Engineer: The target is a rhodanese-like domain-containing protein: MAQSISVQDFNKLPLDADSIVLDTRNTLDYTKNHLSHSLSIPAAILPRQLKNLDPKKLYYILSYTGRRSEALADQLTASGFRAVYIIGGMEALQSSVA

The starting antibody Fv is: VH: QVQLQESGPGLVKPSETLSLTCTVSGFSISDYDLHWVRQAPGKGLEWLGVIYIEIDIDYNTPFTSRLTISVDTSKNQFSLKLSSVTAADTAVYYCARWSSKDDDHWGQGTLVTVSS VL: EIVLTQSPDFQSVTPKEKVTITCRASQSVRNWLHWYQQKPDQSPKLLIKHASELASGIPSRFSGSGSGTDFTLTINSLEAEDAATYYCQQDYLPPYTFGQGTKLEIK

The two are predicted to dock like this:
Amino acid sequence: MAQSISVQDFNKLPLDADSIVLDTRNTLDYTKNHLSHSLSIPAAILPRQLKNLDPKKLYYILSYTGRRSEALADQLTASGFRAVYIIGGMEALQSSVA
Amino acid sequence: QVQLQESGPGLVKPSETLSLTCTVSGFSISDYDLHWVRQAPGKGLEWLGVIYIEIDIDYNTPFTSRLTISVDTSKNQFSLKLSSVTAADTAVYYCARWSSKDDDHWGQGTLVTVSS
Amino acid sequence: EIVLTQSPDFQSVTPKEKVTITCRASQSVRNWLHWYQQKPDQSPKLLIKHASELASGIPSRFSGSGSGTDFTLTINSLEAEDAATYYCQQDYLPPYTFGQGTKLEIK
């Protein structure tokens, strides 16, 4: 099962080349506003995009509210990827601006 | 205040299409996952499907060929169509907003009877 | 599909007693397991969310516990108004599912 990270802990991370955020929101909302160091892969297509992901990276899974990111991260983990879901999603990140 | 209200014909003939609309107020349907659930008389609750914030849809397995869920954001409504109905589709139909952050909101339910 | 199996199907209970209802999932749902109360001719009412979190406005005699596959709803001192059917529900993986229900009656 995938691990979780709080928004507070995530905001403190020094993200590097060995990790990336997978933004699973729809493409339009990603275009309006997204985290740096992130890749747009909407939730509906993520399962069939797994073969295109680098299995050596650590993936932080981001959704709108965190609702779908736990199950999505578990799918990645079951497929051999390293995945951590962000508790509270983009909604929590935007509320924690600091 | 948040409200959901089901509407549609209470009687549908076998083999026809059951069509229901959920009209919501107090929130935008594009900001939440929205669900349809039904309950046959004297039976348990049966989840029918969801339309997600991401706009993709999941249906319960038995309904994938007969059920369509859609939204009309300009009217703040979402809808259910169930084709080729039989007496087994007689049920109270609920629309609902489920949220991990906010409490649940359900419509009051509407009975649809399938009878010749 | 994740099957939720409740036990018992039916229970007749004396007021003031402790009532325990169980829900077993066919595979892990983590803590995405919720409990609903439904009285005749009413919409389901959320009691417990995420296995153990009491919903707004619900009396503290209700509690939930468990994670993964085994979950319990407890009513610590049953009141007459608690006569209803209780459902567990998972929204971890679609298709989302309900348990078959547990009907509580007052002796």

Analyst: All structures and binding outcomes here are computed predictions, not measurements.

Engineer: I number each chain sequentially, marking binder residues HC (heavy) or LC (light) and leaving target residues unprefixed. HC Lys101 forms a salt bridge with Glu91. LC Arg30 bridges to Glu70 and Asp74, touches Met1 and hydrogen-bonds to Ala2's backbone. Characterise the outcome of HC K101A with LC R30K.

Analyst: Predicted binding is greatly impaired, and no reliable pose emerges. Alanine removes a charge and lysine offers fewer hydrogen bonds than arginine, so either could be responsible.

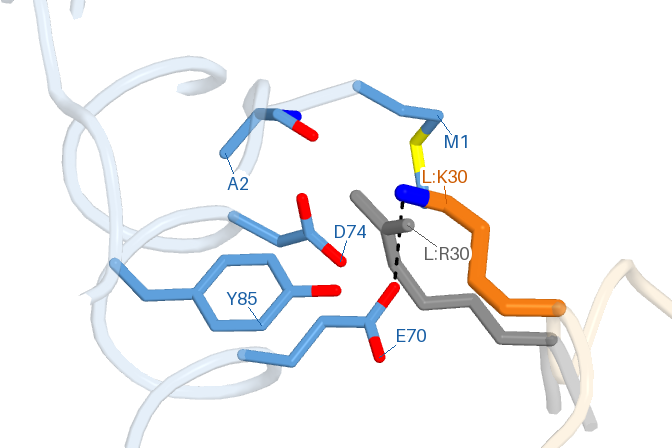
LC R30K, old side chain gray and new orange, with target Met1, Ala2, Glu70 and Asp74 in blue. Throughout, dashed lines are the polar contacts of just the one model drawn; the text counts only contacts that most of the models share.

Engineer: LC Trp32 lies against Arg67 and Glu70, hydrogen-bonding to the latter. How would binding shift with LC W32R?

Analyst: It is predicted to strengthen, making this the template, the best design so far. LC Arg32 still touches Arg67 and forms a salt bridge with Glu70, which probably outweighs having two positive charges close together.

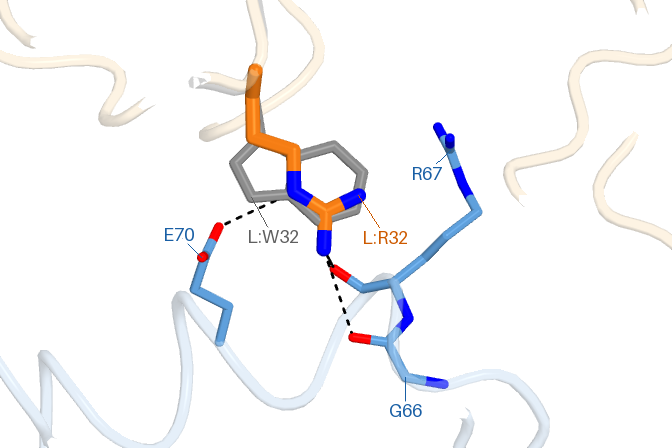
LC W32R with target Arg67 and Glu70.

Engineer: HC Glu54 touches Tyr64 and pairs with Arg68's charge. Would you expect HC E54D to help?

Analyst: No, I expect it to hinder engagement. Aspartate keeps Tyr64 and gains a backbone hydrogen bond with Asn26, but seems too short to bridge to Arg68.

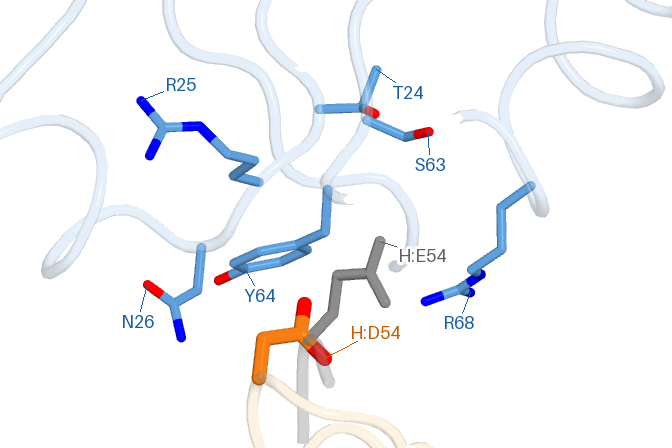
HC E54D with target Asn26, Tyr64 and Arg68.

Engineer: HC Tyr52 rests against Arg68, while LC Arg32 meets Arg67 and Glu70. Does HC Y52F with LC R32S enhance binding?

Analyst: No, it sharply reduces predicted binding and leaves the pose uncertain. Serine cannot keep the Glu70 salt bridge, though the missing tyrosine hydroxyl may also matter.

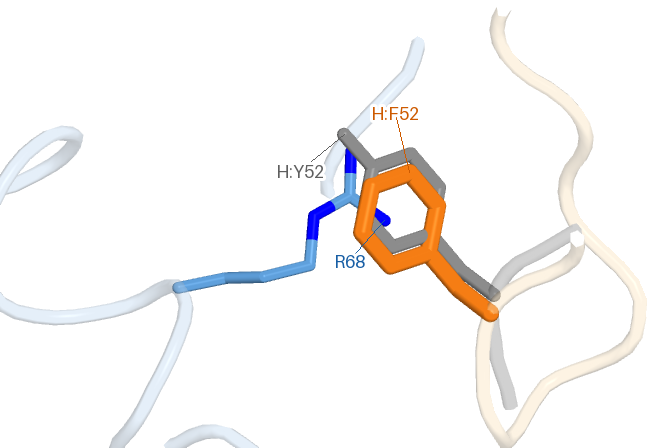
HC Y52F overlaid on the template's pose, with target Arg68.

Engineer: HC Tyr52 contacts Arg68, and LC Arg30 pairs with Glu70 and Asp74. Is HC Y52T with LC R30S bad news?

Analyst: Yes, modelled binding suffers badly, with no dependable pose. These small side chains probably replace neither the ring's packing nor arginine's charge.

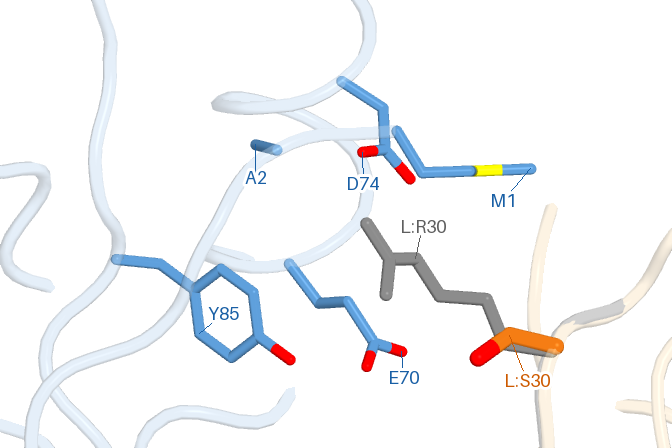
LC R30S overlaid on the template's pose, with target Met1, Glu70 and Asp74.

Engineer: Characterise HC Y52F alone, at that same Arg68 contact.

Analyst: Predicted binding is impaired. Phenylalanine still lies against Arg68, so the hydroxyl appears useful, although the contacts don't show why.

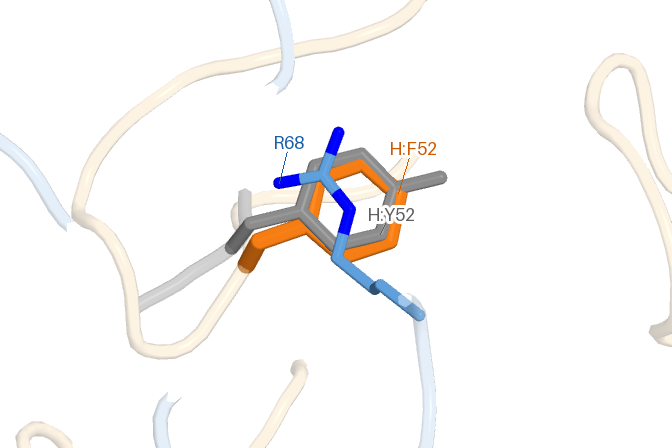
HC Y52F with target Arg68.

Engineer: HC Ile53 sits against Tyr64, and HC Ser100 grazes Thr65 and Arg67. How would binding shift with HC I53A and HC S100D?

Analyst: It is predicted to weaken greatly. HC Ala53 still reaches Tyr64 and HC Asp100 pairs with Arg67, but HC Glu54 loses its packing against Arg68, and LC Arg32 its Glu70 bridge. Those losses may outweigh the new pairing.

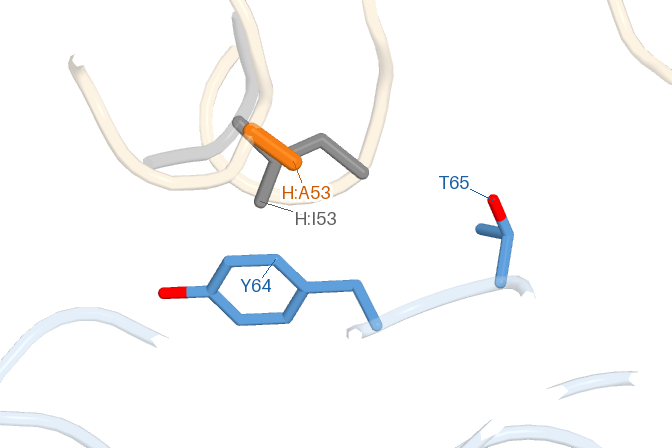
HC I53A with target Tyr64 and Thr65.

Engineer: HC Ser100 only brushes Thr65 and Arg67, and LC Tyr96 has no lasting contact in this template. Would HC S100D with LC Y96F help?

Analyst: Yes, I expect better engagement, and both mutations join the template. HC Asp100, in CDR-H3, forms a salt bridge with Arg67, while LC Phe96 makes no steady contact. The charge pairing is a plausible reason, but neither mutation is isolated.

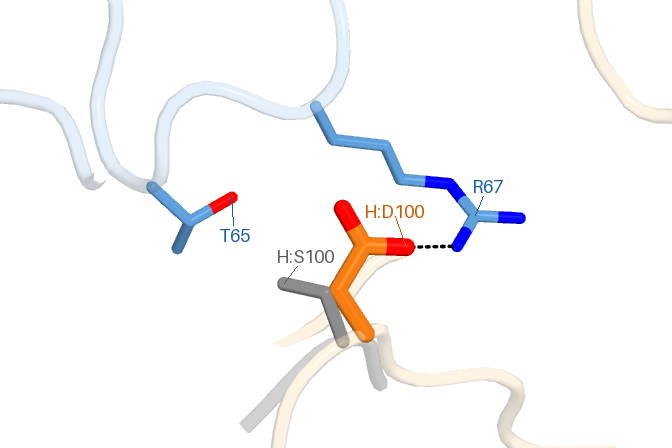
HC S100D with target Thr65 and Arg67.

Engineer: HC Asp31 has no stable contact, and HC Ser99 skims Arg67. Does HC D31R with HC S99M enhance binding?

Analyst: Yes, it enhances predicted binding, and both carry forward. HC Arg31 finds no steady partner and HC Met99 only skims Arg67, so the contacts leave this gain unexplained.

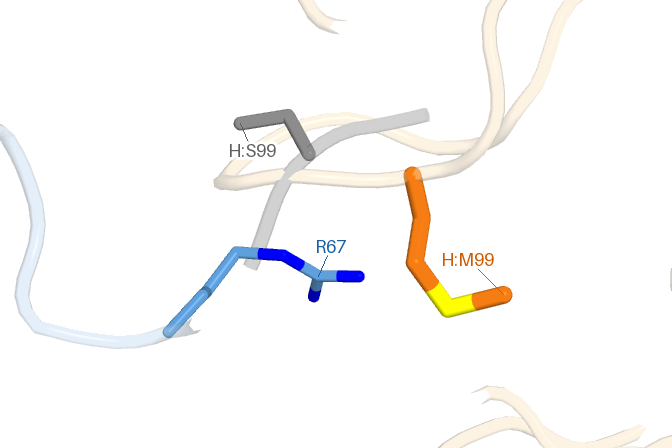
HC S99M with target Arg67.

Engineer: HC Asp58 lacks a steady target contact, and HC Met99 grazes Arg67. Is HC D58S with HC M99S bad news?

Analyst: Yes, computed binding suffers heavily, and no trustworthy pose emerges. Direct contacts don't explain it, though loop shape or lost negative charge might.

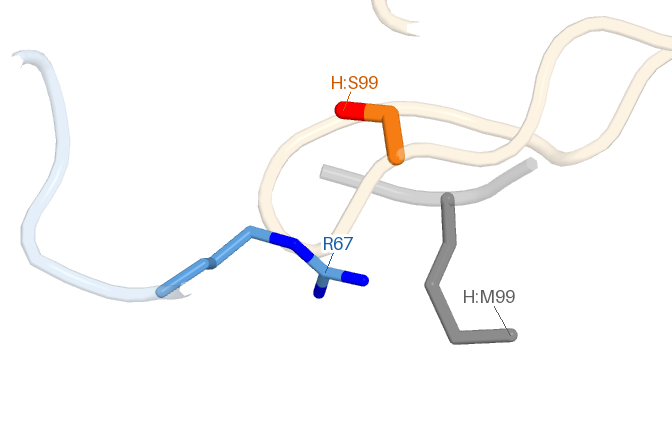
HC M99S overlaid on the template's pose, with target Arg67.

Engineer: HC Lys101 pairs with Glu91. LC Arg32 pairs with Glu70 and now hydrogen-bonds to Arg67's backbone. Characterise HC K101S with LC R32W.

Analyst: Predicted binding is severely impaired, with the pose unresolved. Both mutations remove salt-bridging charges. Tryptophan already ranks below arginine here, but the share due to HC K101S is unknown.

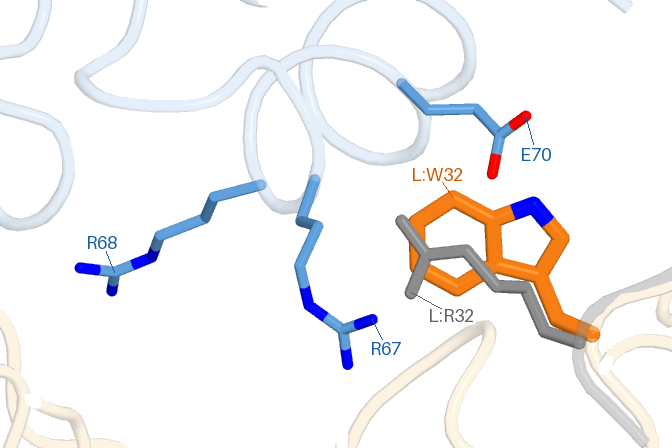
LC R32W overlaid on the template's pose, with target Arg67, Arg68 and Glu70.

Engineer: HC Ile55, in CDR-H2, has no persistent target contact. How would binding shift with HC I55G?

Analyst: It is predicted to strengthen, and this becomes the template. Glycine makes no steady contact either, but Arg67 trades a salt bridge with LC Asp91 for a renewed one with HC Asp100. Glycine's backbone freedom may let the loops settle differently.

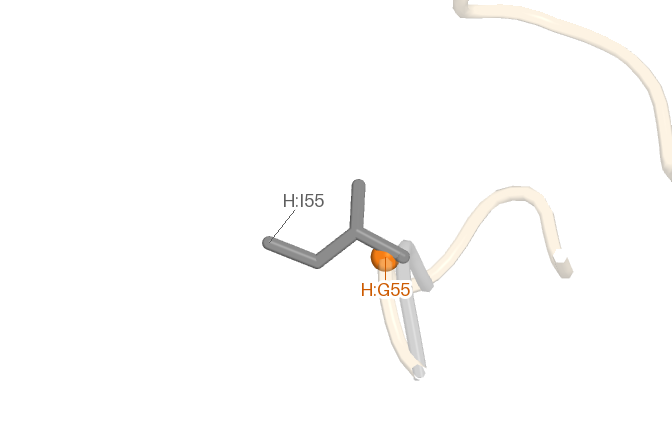
HC I55G, with no target residue near enough to draw.

Engineer: HC Tyr52 leans on Arg68, and LC Arg30 contacts Met1, Ala2, Glu70 and Asp74. Would HC Y52R with LC R30M help?

Analyst: No, I expect much poorer engagement, and there is no reliable pose. The new arginine may repel Arg68, while uncharged methionine cannot keep the Asp74 salt bridge.

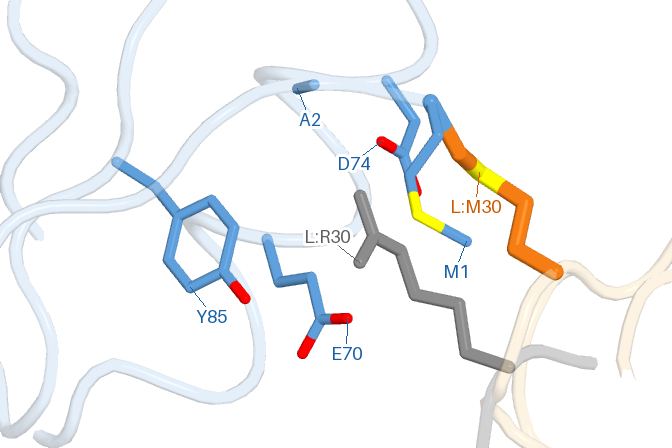
LC R30M with target Met1, Ala2, Glu70 and Asp74.

Engineer: HC Ile53 rests on Tyr64. Does HC I53A alone enhance binding?

Analyst: No, it greatly reduces predicted binding. Alanine loses Tyr64 here, although HC Glu54 gains a backbone hydrogen bond with Asn26. Both variants carrying this alanine fare poorly, suggesting that Tyr64 needs a larger hydrophobic partner.

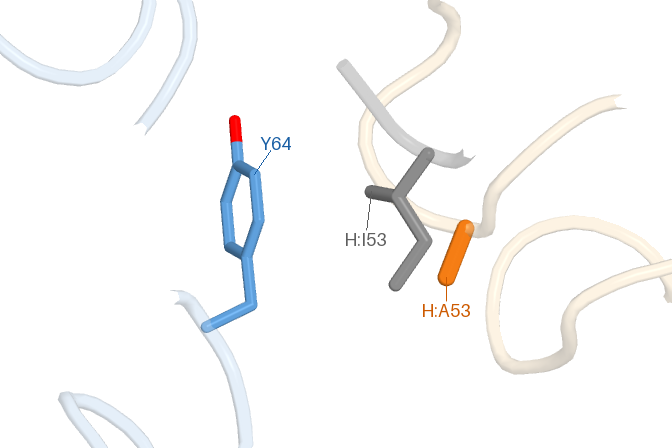
HC I53A with target Tyr64.

Engineer: HC Glu54 now touches Arg25 and Tyr64 while bridging to Arg68. Is HC E54D bad news on this template?

Analyst: Yes, modelled binding suffers, this time severely. Aspartate again contacts Asn26 and Tyr64 without Arg68, and HC Asp100 loses its Arg67 bridge. Reach seems to matter as well as charge.

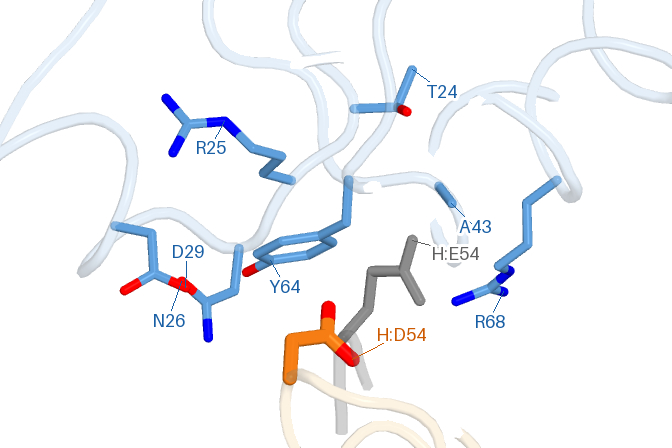
HC E54D with target Arg25, Asn26, Tyr64 and Arg68.

Engineer: HC Met99 brushes Arg67, and LC Asn31 has no steady contact. Characterise HC M99S with LC N31S.

Analyst: Predicted binding is about unchanged, so the template stays. Neither serine holds a target contact. LC Arg32 loses its Glu70 bridge and its hydrogen bond to Arg67's backbone, perhaps offset by LC Asp91 pairing with Arg67. This points tentatively to HC D58S as the trouble in the earlier HC M99S trial.

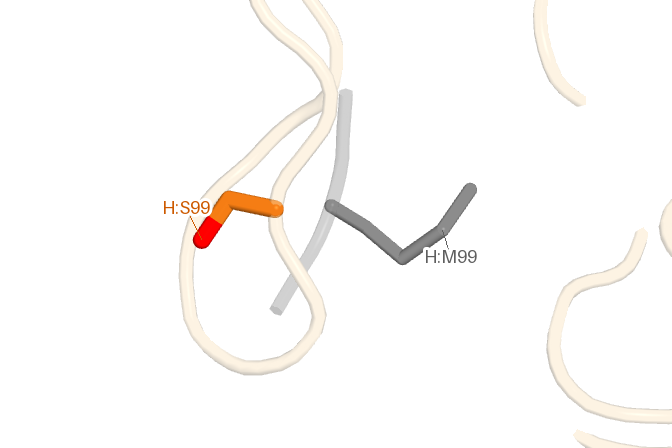
HC M99S, with no target residue near enough to draw.

Engineer: HC Asp56 touches Ala44 and forms a salt bridge with Arg68. How would binding shift with HC D56I?

Analyst: It is predicted to weaken sharply, with no convincing pose. Isoleucine puts hydrocarbon where Arg68 probably needs an acid.

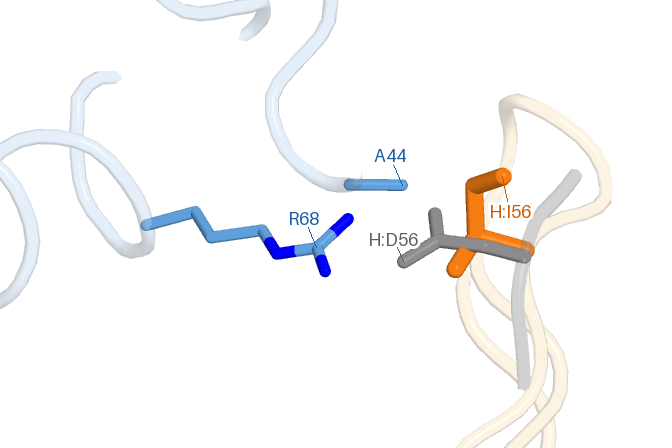
HC D56I overlaid on the template's pose, with target Ala44 and Arg68.

Engineer: HC Tyr52 lies against Arg68, and LC Arg32 engages Arg67 and Glu70. Does HC Y52I with LC R32H enhance binding?

Analyst: No, computed binding falls steeply and the pose is uncertain. Isoleucine lacks tyrosine's ring and hydroxyl, and histidine is shorter than arginine and mostly neutral. Either could contribute.

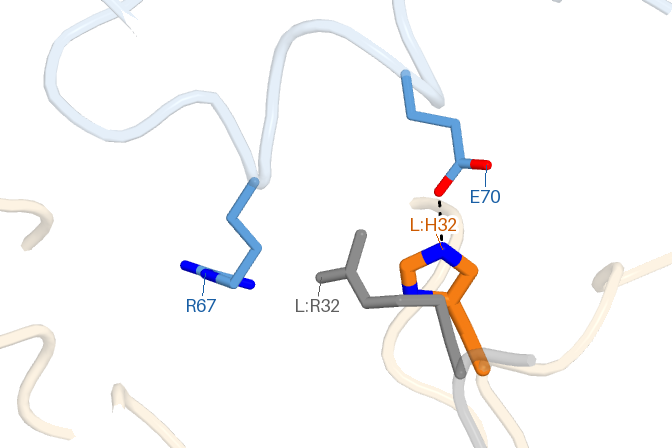
LC R32H with target Arg67 and Glu70.

Engineer: Which design is best overall?

Analyst: The template carrying HC D31R, I55G, S99M and S100D with LC W32R and Y96F, which is predicted to bind far better than the start: VH: QVQLQESGPGLVKPSETLSLTCTVSGFSISRYDLHWVRQAPGKGLEWLGVIYIEGDIDYNTPFTSRLTISVDTSKNQFSLKLSSVTAADTAVYYCARWMDKDDDHWGQGTLVTVSS VL: EIVLTQSPDFQSVTPKEKVTITCRASQSVRNRLHWYQQKPDQSPKLLIKHASELASGIPSRFSGSGSGTDFTLTINSLEAEDAATYYCQQDYLPPFTFGQGTKLEIK

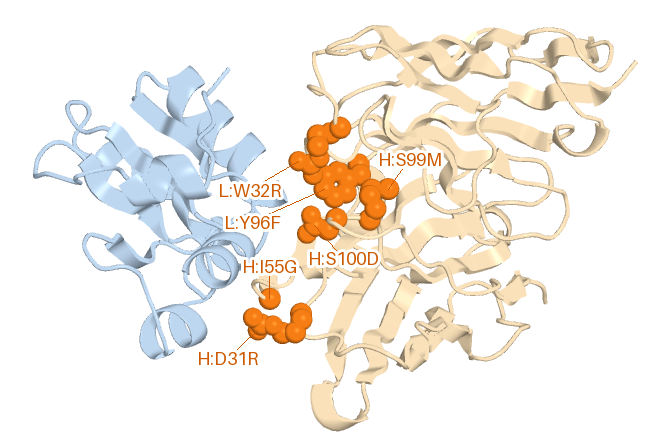
The final complex, target pale blue and binder pale orange, with side chains that differ from the start as orange spheres.

Engineer: What does this target want from a binder?

Analyst: The predictions favor acids around its Arg67 and Arg68. In the confidently modelled final interface, HC Asp33 and HC Asp100 pair with Arg67, while HC Glu54 and HC Asp56 pair with Arg68. Its acids suit arginines, with LC Arg32 at Glu70 and LC Arg30 at Asp74. Packing comes from HC Tyr52 on Arg68, HC Ile53 on Tyr64, and LC Tyr92, which touches Ala71 and hydrogen-bonds to Asp74. Glycine is favored over isoleucine at HC 55, despite making no steady contact.

The predictions argue against shortening HC Glu54, shrinking HC Ile53, making HC Asp56 hydrophobic or removing HC Tyr52's hydroxyl. Replacing LC Arg30, HC Asp58 or HC Lys101 also looks risky, though that evidence comes only from paired mutations.